# A nanobody interface with archaeal elongation factor 1-beta

Target, elongation factor 1-beta from Archaea: MGKVAVSFKVMPSDETKDLVAIEKGLKEDLSKNYTLGKSSIEELAFGIKVLKLIVIMGDEGGLVDSVEQRIRSFQDVGEVEVEEVSLIS

Starting nanobody, numbered sequentially along the chain: QVQLVESGGGLVQAGGSLRLSCAASGSISRIFMMGWYRQAPGKERELVAAIFGRSIIRYADSVKGRFTISRDNAKNTVYLQMNSLKPEDTAVYYCNFEARGGGSEDLRLHDYWGKGTPVTVSS

Backbone model:
Amino acid sequence: MGKVAVSFKVMPSDETKDLVAIEKGLKEDLSKNYTLGKSSIEELAFGIKVLKLIVIMGDEGGLVDSVEQRIRSFQDVGEVEVEEVSLIS
Amino acid sequence: QVQLVESGGGLVQAGGSLRLSCAASGSISRIFMMGWYRQAPGKERELVAAIFGRSIIRYADSVKGRFTISRDNAKNTVYLQMNSLKPEDTAVYYCNFEARGGGSEDLRLHDYWGKGTPVTVSS
Repeated sequence: MGKVAVSFKVMPSDETKDLVAIEKGLKEDLSKNYTLGKSSIEELAFGIKVLKLIVIMGDEGGLVDSVEQRIRSFQDVGEVEVEEVSLIS
Repeated sequence: QVQLVESGGGLVQAGGSLRLSCAASGSISRIFMMGWYRQAPGKERELVAAIFGRSIIRYADSVKGRFTISRDNAKNTVYLQMNSLKPEDTAVYYCNFEARGGGSEDLRLHDYWGKGTPVTVSS
């Protein structure tokens, strides 16, 4: 079974939400079923910040979308997107 | 393929108003950012206004209070209402979407750019 490292780019639901708290909650939740890679909070523009989070998963079809939907449903998450998908053997 | 088409530019007197529109044609989904950039002759392109995610809006200081960005998600369209225009606002205005394309196999975010719509504000 092959593995992929998927980079997710996560925005809060609005500017009052704390990305540090979102990061902590996502890592606690996702680590139950997935190996997590690097995470970081980075600036985009005009003081807007984004959370970048790497999740390692199997390369089965639909799994990336399933994880994305789980992140999107998380408290205070407004938008999530896949930035990169890298095969790892 | 996704194409962005701007409209609404033109020549206007200082103090006047214009409304720019930018519509995406083709398959587009999961829009992360919709925004407007501008580039005046001899200057670097600058971000004017953007909507990030669902509701986070930012403006360049030079346009805050005069310009309003909005969107129509049903039409994949972003608007820029430009009021109290000044000669300094003269530029080519470019629309930019950061979004997932409609193809089911490509999960990645892409940058899409329009070709630009010129705006000239006469004194």

All structures and outcomes here were computed rather than measured, with effects on binding inferred from models of the complex.

## Contacts across the three CDRs

The first mutant, with lysine in place of Arg58 in the binder's CDR2, was predicted to boost binding. Lysine kept the salt bridge to the target's Glu15 and the packing against its Phe46 and Ile48, but lost arginine's hydrogen bond to the Phe46 backbone. The binder's Ser55 also lost a backbone hydrogen bond to target Ser13, while framework Ala60 gained contact with Phe46. The slimmer side chain may have let the binder settle closer around that ring. This mutant became the parent, the design on which further substitutions were made.

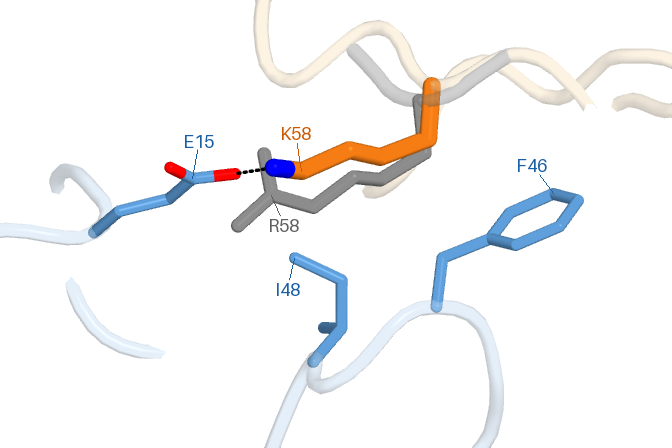
Lysine (orange) in place of Arg58 (gray), with target Glu15, Phe46 and Ile48 in blue. In every panel, a dashed line is a polar contact in that particular model; the discussion ignores those that don't recur across predictions.

Glutamine in place of Glu98 in CDR3 was predicted to be neutral. The salt bridge to the target's Lys9 became a hydrogen bond, and binder Arg108 lost contact with target Glu83. An uncharged polar partner apparently served Lys9 about as well. The parent kept Glu98.

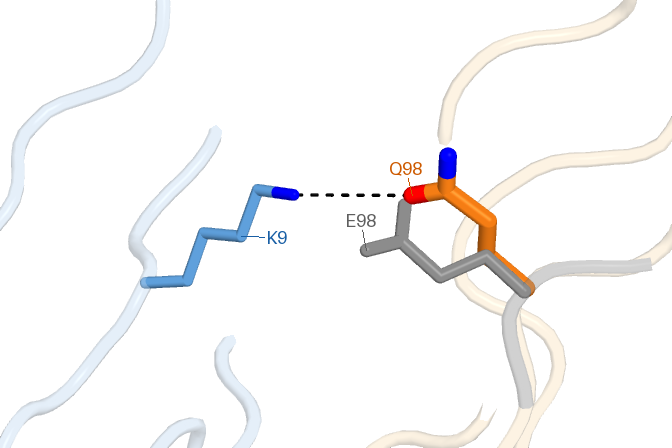
Glutamine in place of Glu98, with target Lys9.

With phenylalanine in place of Met33 in CDR1, predicted binding was stronger. Neither residue touched the target consistently, but the binder's Phe52 extended its packing to target Ala45 and Phe46, while Arg108 lost contact with target Glu83. The benefit was probably indirect, perhaps through the positioning of Phe52. Phe33 was carried forward.

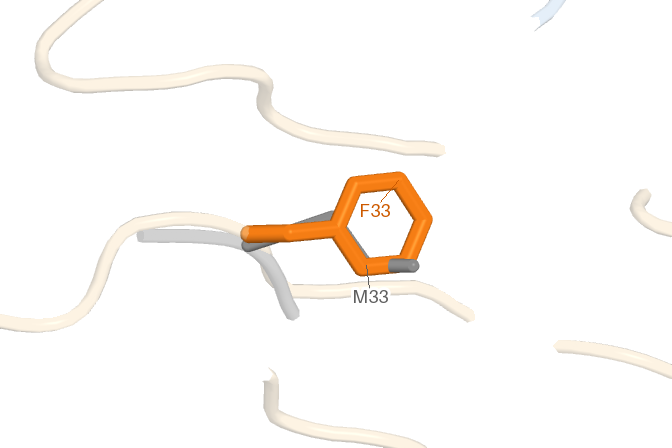
Phenylalanine in place of Met33, with no target residue near enough to draw.

Proline in place of Gly101 in CDR3 made no appreciable difference in silico. Neither had a lasting target contact, although binder Arg30 and Arg108 gained packing against target Arg72 and Glu83, respectively. Any stiffening of the loop brought no evident advantage, and the parent was unchanged.

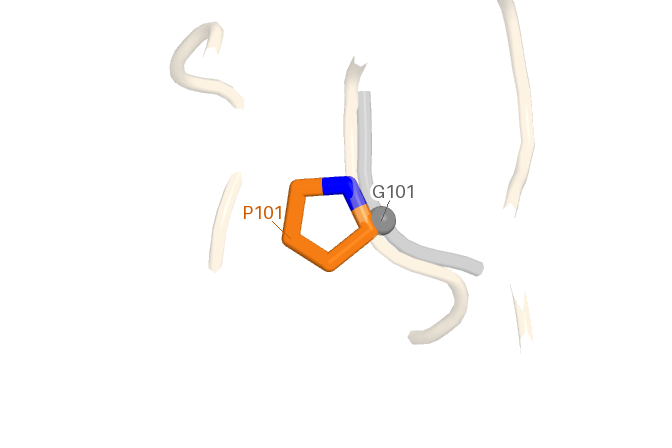
Proline in place of Gly101, with no target residue within drawing range.

## CDR2 and the surface around Phe46

Isoleucine in place of Phe52 was predicted to diminish binding. The phenyl ring had spanned the target's Met11, Leu44, Ala45, Phe46 and Ile48, whereas isoleucine reached only Ile48. Binder Phe32 also lost contact with target Val50, and binder Ile56 with target Asp14. Hydrophobicity alone seemed insufficient without the ring's breadth, and Phe52 stayed.

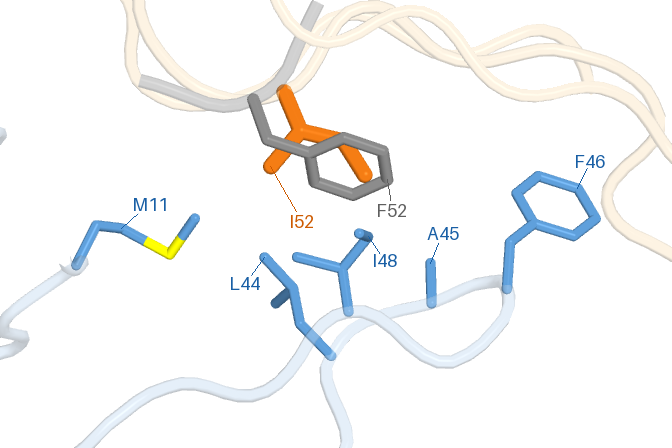
Isoleucine in place of Phe52, with target Met11, Leu44, Ala45, Phe46 and Ile48.

The mutant with leucine in place of Lys58 underperformed severely in silico and was dropped. It could not be placed reliably on the target, so its contacts were unknown. Leucine cannot form lysine's salt bridge to target Glu15, a plausible cause of the decline.

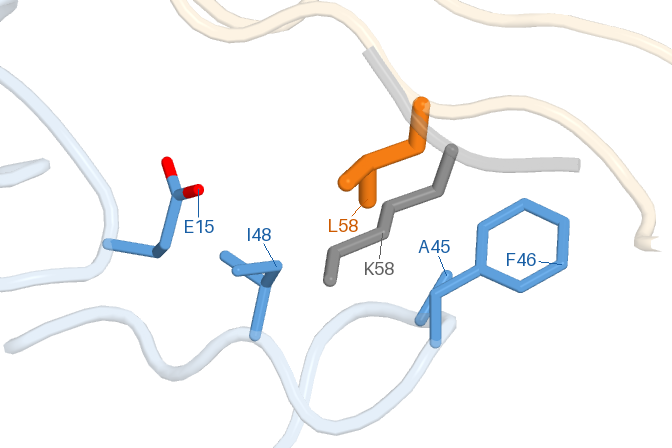
Leucine in place of Lys58, with target Glu15, Ala45, Phe46 and Ile48.

Lysine in place of Phe52 was predicted to be strongly deleterious. Here too, modelling gave no trustworthy arrangement of the complex. Exchanging the ring for a flexible, charged chain probably suited the target's nonpolar patch poorly, since burying a charge without a partner is costly. The parent stood.

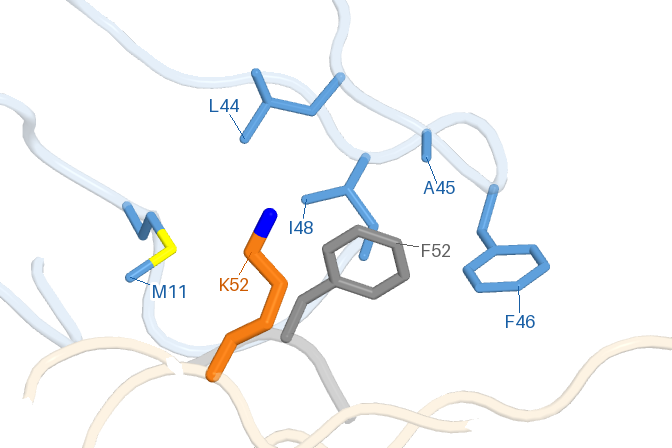
Lysine in place of Phe52, with target Met11, Leu44, Ala45, Phe46 and Ile48.

## The strand around Glu81

Serine in place of Leu109 in CDR3 was predicted to boost binding greatly. Leucine had rested against the target's Glu81 and made a backbone-to-backbone hydrogen bond with its Val82. Serine preserved both and added a hydrogen bond to Glu81, suggesting that a small hydroxyl-bearing side chain suited this acidic neighbor better than a bulky hydrocarbon. Binder Phe32 gained contact with target Val80, and binder Glu98 packed against Glu81 despite their like charges, while Arg30 lost its contact there. This mutant became the new parent.

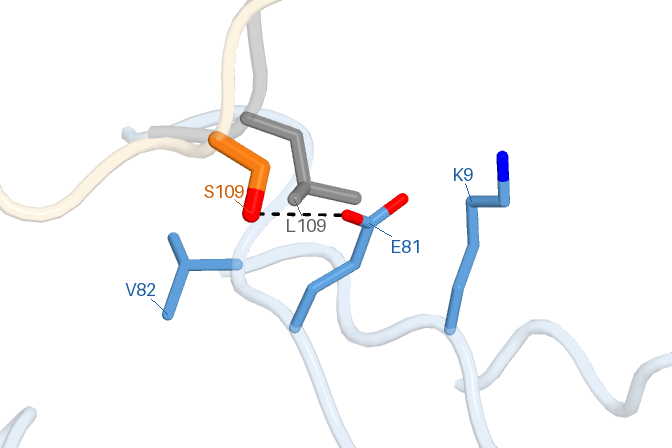
Serine in place of Leu109, with target Lys9, Glu81 and Val82.

Predicted binding was weaker with leucine in place of Phe32 in CDR1. Leucine still touched the target's Lys9, Met11, Glu79 and Glu81, but no longer reached Val50 or Val80. The larger, flat ring apparently covered these strands more completely, and it was retained.

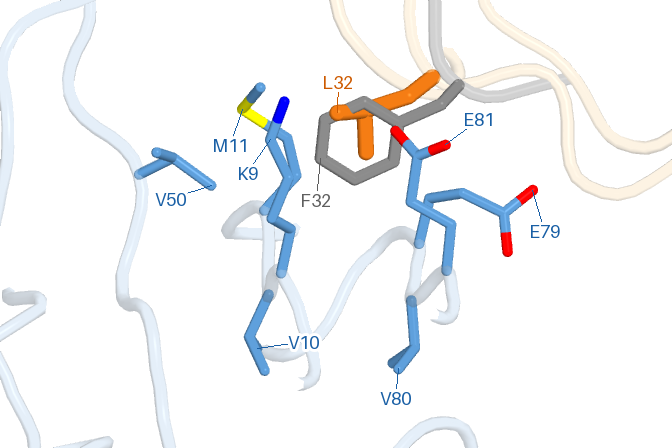
Leucine in place of Phe32, with target Lys9, Val10, Met11, Val50, Glu79, Val80 and Glu81.

## Gly78 and the helix at Val64

Isoleucine in place of Arg54 in CDR2 left predicted binding about the same. Arginine's hydrogen bond to the backbone of target Gly78 gave way to packing on the same residue. Neither interaction seemed preferable, and Arg54 remained.

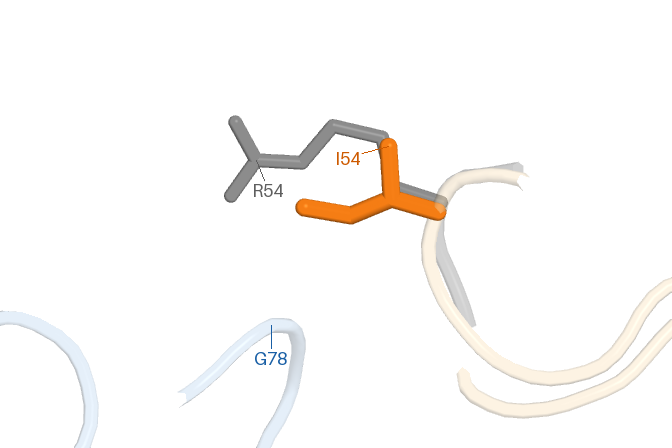
Isoleucine in place of Arg54, with target Gly78.

Methionine in place of Leu107 in CDR3 was predicted to be neutral. The longer chain kept the contact with target Val64 and also reached Asp65, but this extra contact with an acidic residue evidently added little. It was not adopted.

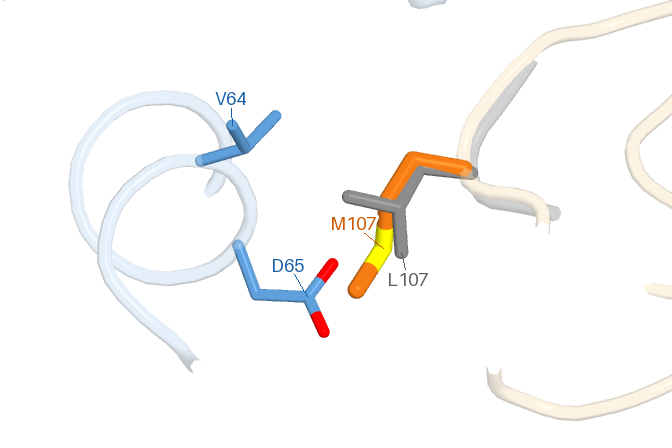
Methionine in place of Leu107, with target Val64 and Asp65.

## The loop at Asp14 and Glu15

The mutant carrying valine in place of Ile56 in CDR2 underperformed in silico. Isoleucine had packed against the target's Asp14, Glu15 and Ile48, while valine, one carbon shorter, touched only Asp14. That extra reach appeared to matter, and the parent kept Ile56.

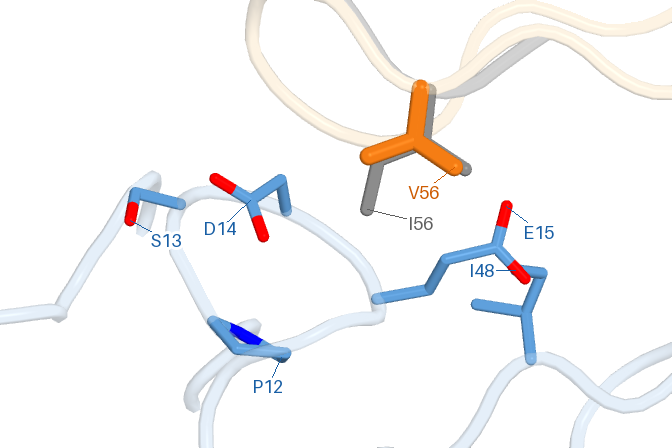
Valine in place of Ile56, with target residues Pro12 to Glu15 and Ile48.

With asparagine in place of Ile56, predicted binding was much weaker. Asparagine touched target Asp14 and hydrogen-bonded to the Glu15 backbone but, like valine, missed Ile48. Binder Phe52 also lost its contacts with target Leu44, Ala45 and Phe46, although binder Arg100 gained a salt bridge to target Glu68. The new polar interactions apparently could not make up for the lost nonpolar packing, and the mutant was set aside.

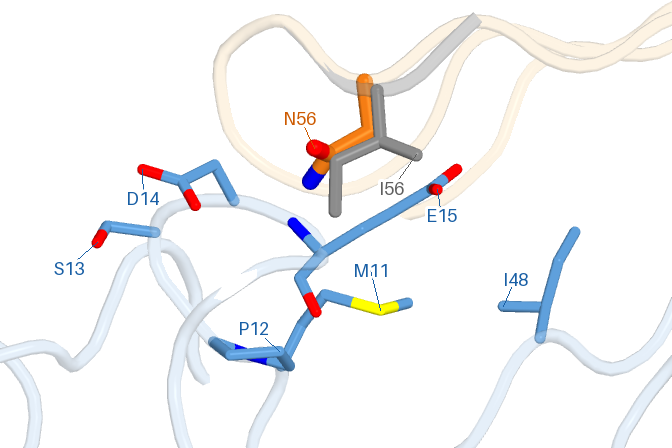
Asparagine in place of Ile56, with target residues Met11 to Glu15 and Ile48.

## The helix at Glu68 and Arg72

Glycine in place of Arg30 in CDR1 had little effect on predicted binding. Arginine had formed a salt bridge with target Glu68 while lying against the like-charged Arg72, whereas glycine only grazed target Glu79. Attraction and repulsion may have roughly cancelled, leaving little to lose. The parent was unchanged.

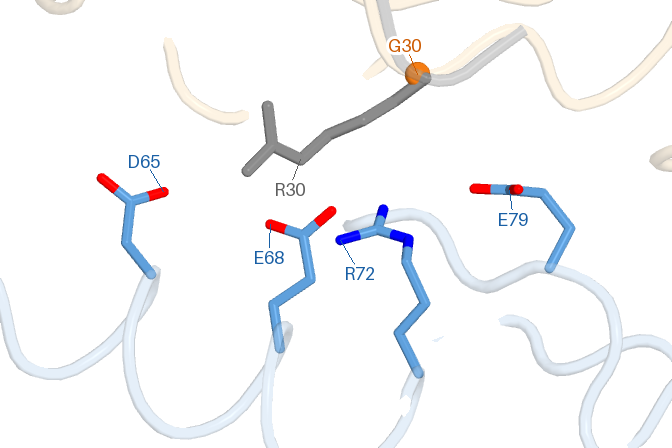
Glycine in place of Arg30, with target Asp65, Glu68, Arg72 and Glu79.

Tyrosine in place of Arg30 was also predicted to be neutral. It packed on target Arg72 without the charge repulsion and hydrogen-bonded to Gln69, while the salt bridge to Glu68 passed to binder Arg100. With such different residues faring alike, position 30 seemed to contribute little overall. Arg30 stayed.

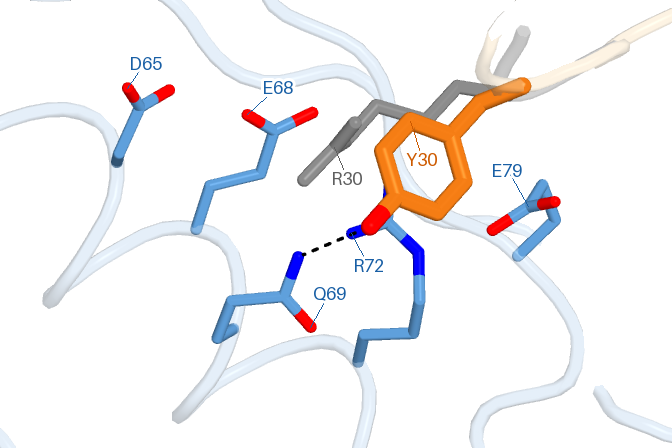
Tyrosine in place of Arg30, with target Asp65, Glu68, Gln69, Arg72 and Glu79.

## CDR2 and CDR3 side chains

Valine in place of Phe52 was predicted to diminish binding sharply. It touched target Met11 and Ile48 but not Leu44, Ala45 or Phe46, and binder Phe32 lost contact with target Val50 and Val80. As with isoleucine, a smaller branched residue seemed unable to fill the site and also disturbed the packing of Phe32. Phe52 was retained.

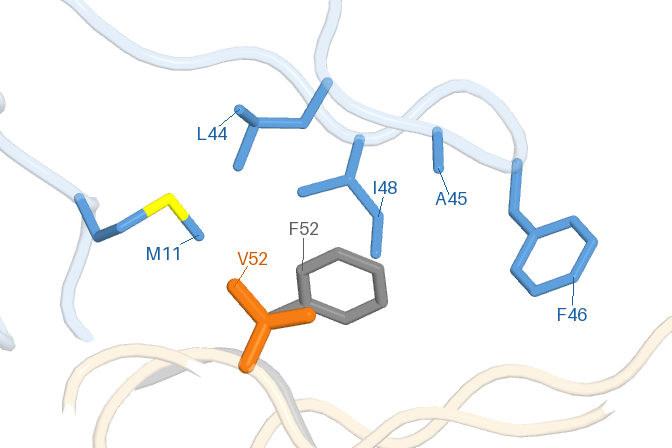
Valine in place of Phe52, with target Met11, Leu44, Ala45, Phe46 and Ile48.

Leucine in place of Lys58, now tested on the parent containing Ser109, was predicted to be strongly deleterious. This time the model showed leucine still packed on target Phe46 and Ile48, without the Glu15 salt bridge. Binder Ser55 regained its hydrogen bond to the target's Ser13 backbone, but Phe32 lost target Val50 and Val80, and Phe52 lost target Ala45. Together with the results for arginine and lysine, this suggested that position 58 needed a positive charge. Lys58 was kept.

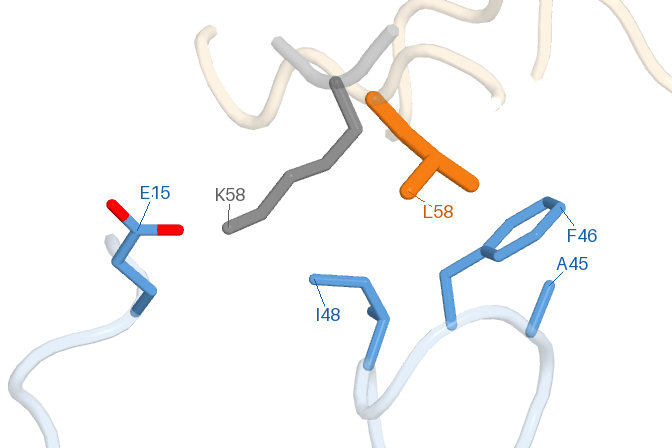
Leucine in place of Lys58, with target Glu15, Ala45, Phe46 and Ile48.

The mutant with valine in place of Arg54 matched the parent in silico and did not replace it. Like isoleucine, valine traded the backbone hydrogen bond to target Gly78 for simple packing, again implying a tolerant position.

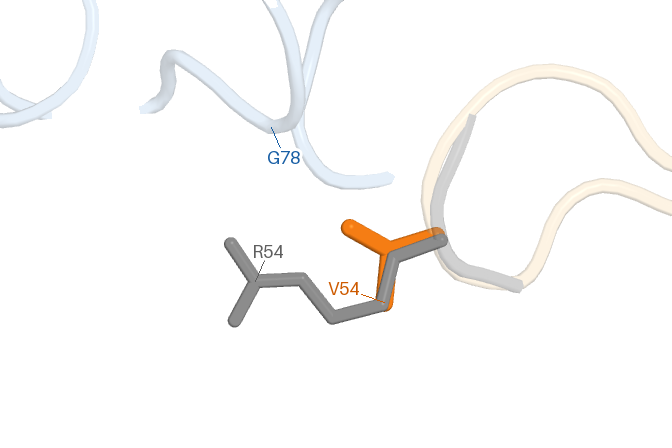
Valine in place of Arg54, with target Gly78.

Glutamate in place of Leu107 left predicted binding essentially unchanged. It still packed on target Val64, and binder Arg108 gained a salt bridge to target Glu84. The Val64 contact evidently did not require a hydrophobic residue. The parent kept Leu107.

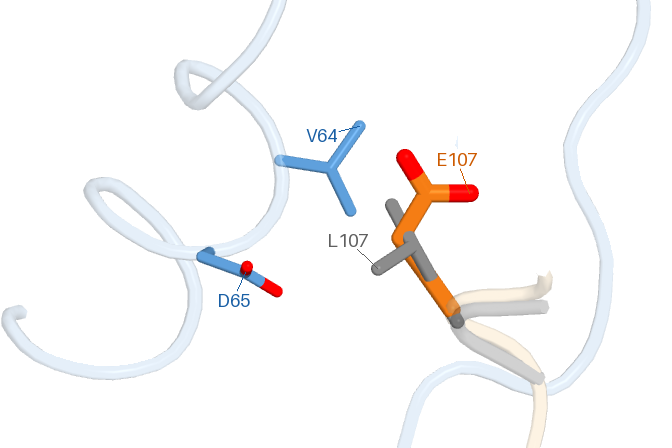
Glutamate in place of Leu107, with target Val64 and Asp65.

## What the target favors

The best design combined phenylalanine in place of Met33, lysine in place of Arg58 and serine in place of Leu109. It far outperformed the starting nanobody in silico, and its interface was modelled with confidence.

Final sequence: QVQLVESGGGLVQAGGSLRLSCAASGSISRIFFMGWYRQAPGKERELVAAIFGRSIIKYADSVKGRFTISRDNAKNTVYLQMNSLKPEDTAVYYCNFEARGGGSEDLRSHDYWGKGTPVTVSS

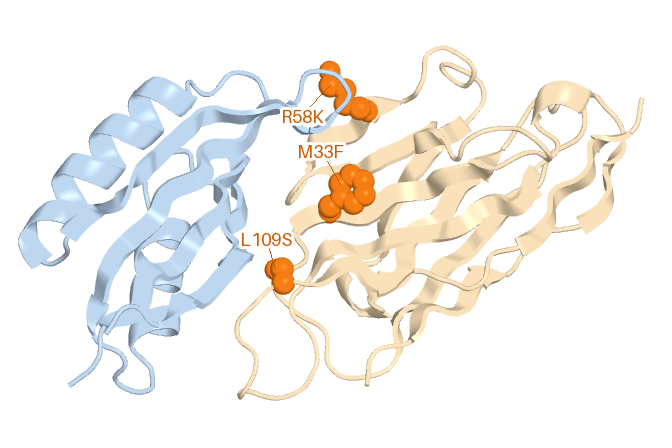
The final complex, with the target in pale blue, the binder in pale orange and the side chains that differ from the start as orange spheres.

The predictions favored broad aromatic side chains at binder positions 52 and 32. Phe52 covered the target's Met11, Leu44, Ala45, Phe46 and Ile48, and Phe32 lay across its strands from Val50 to Val80. Phenylalanine at 33 appeared to help indirectly. Position 56 did best with isoleucine, which reached target Ile48. Position 58 favored a positive charge facing target Glu15, with lysine ahead of arginine. At 109, the largest predicted gain came from serine, which hydrogen-bonded to target Glu81 while keeping the backbone pairing with Val82.

Binder positions 30, 54, 98, 101 and 107 tolerated the substitutions tried, so a contact or even a salt bridge did not by itself mark a position as important. The predictions argued against smaller aliphatic residues at 32 or 52, lysine at 52, a shorter or polar residue at 56, and loss of the positive charge at 58.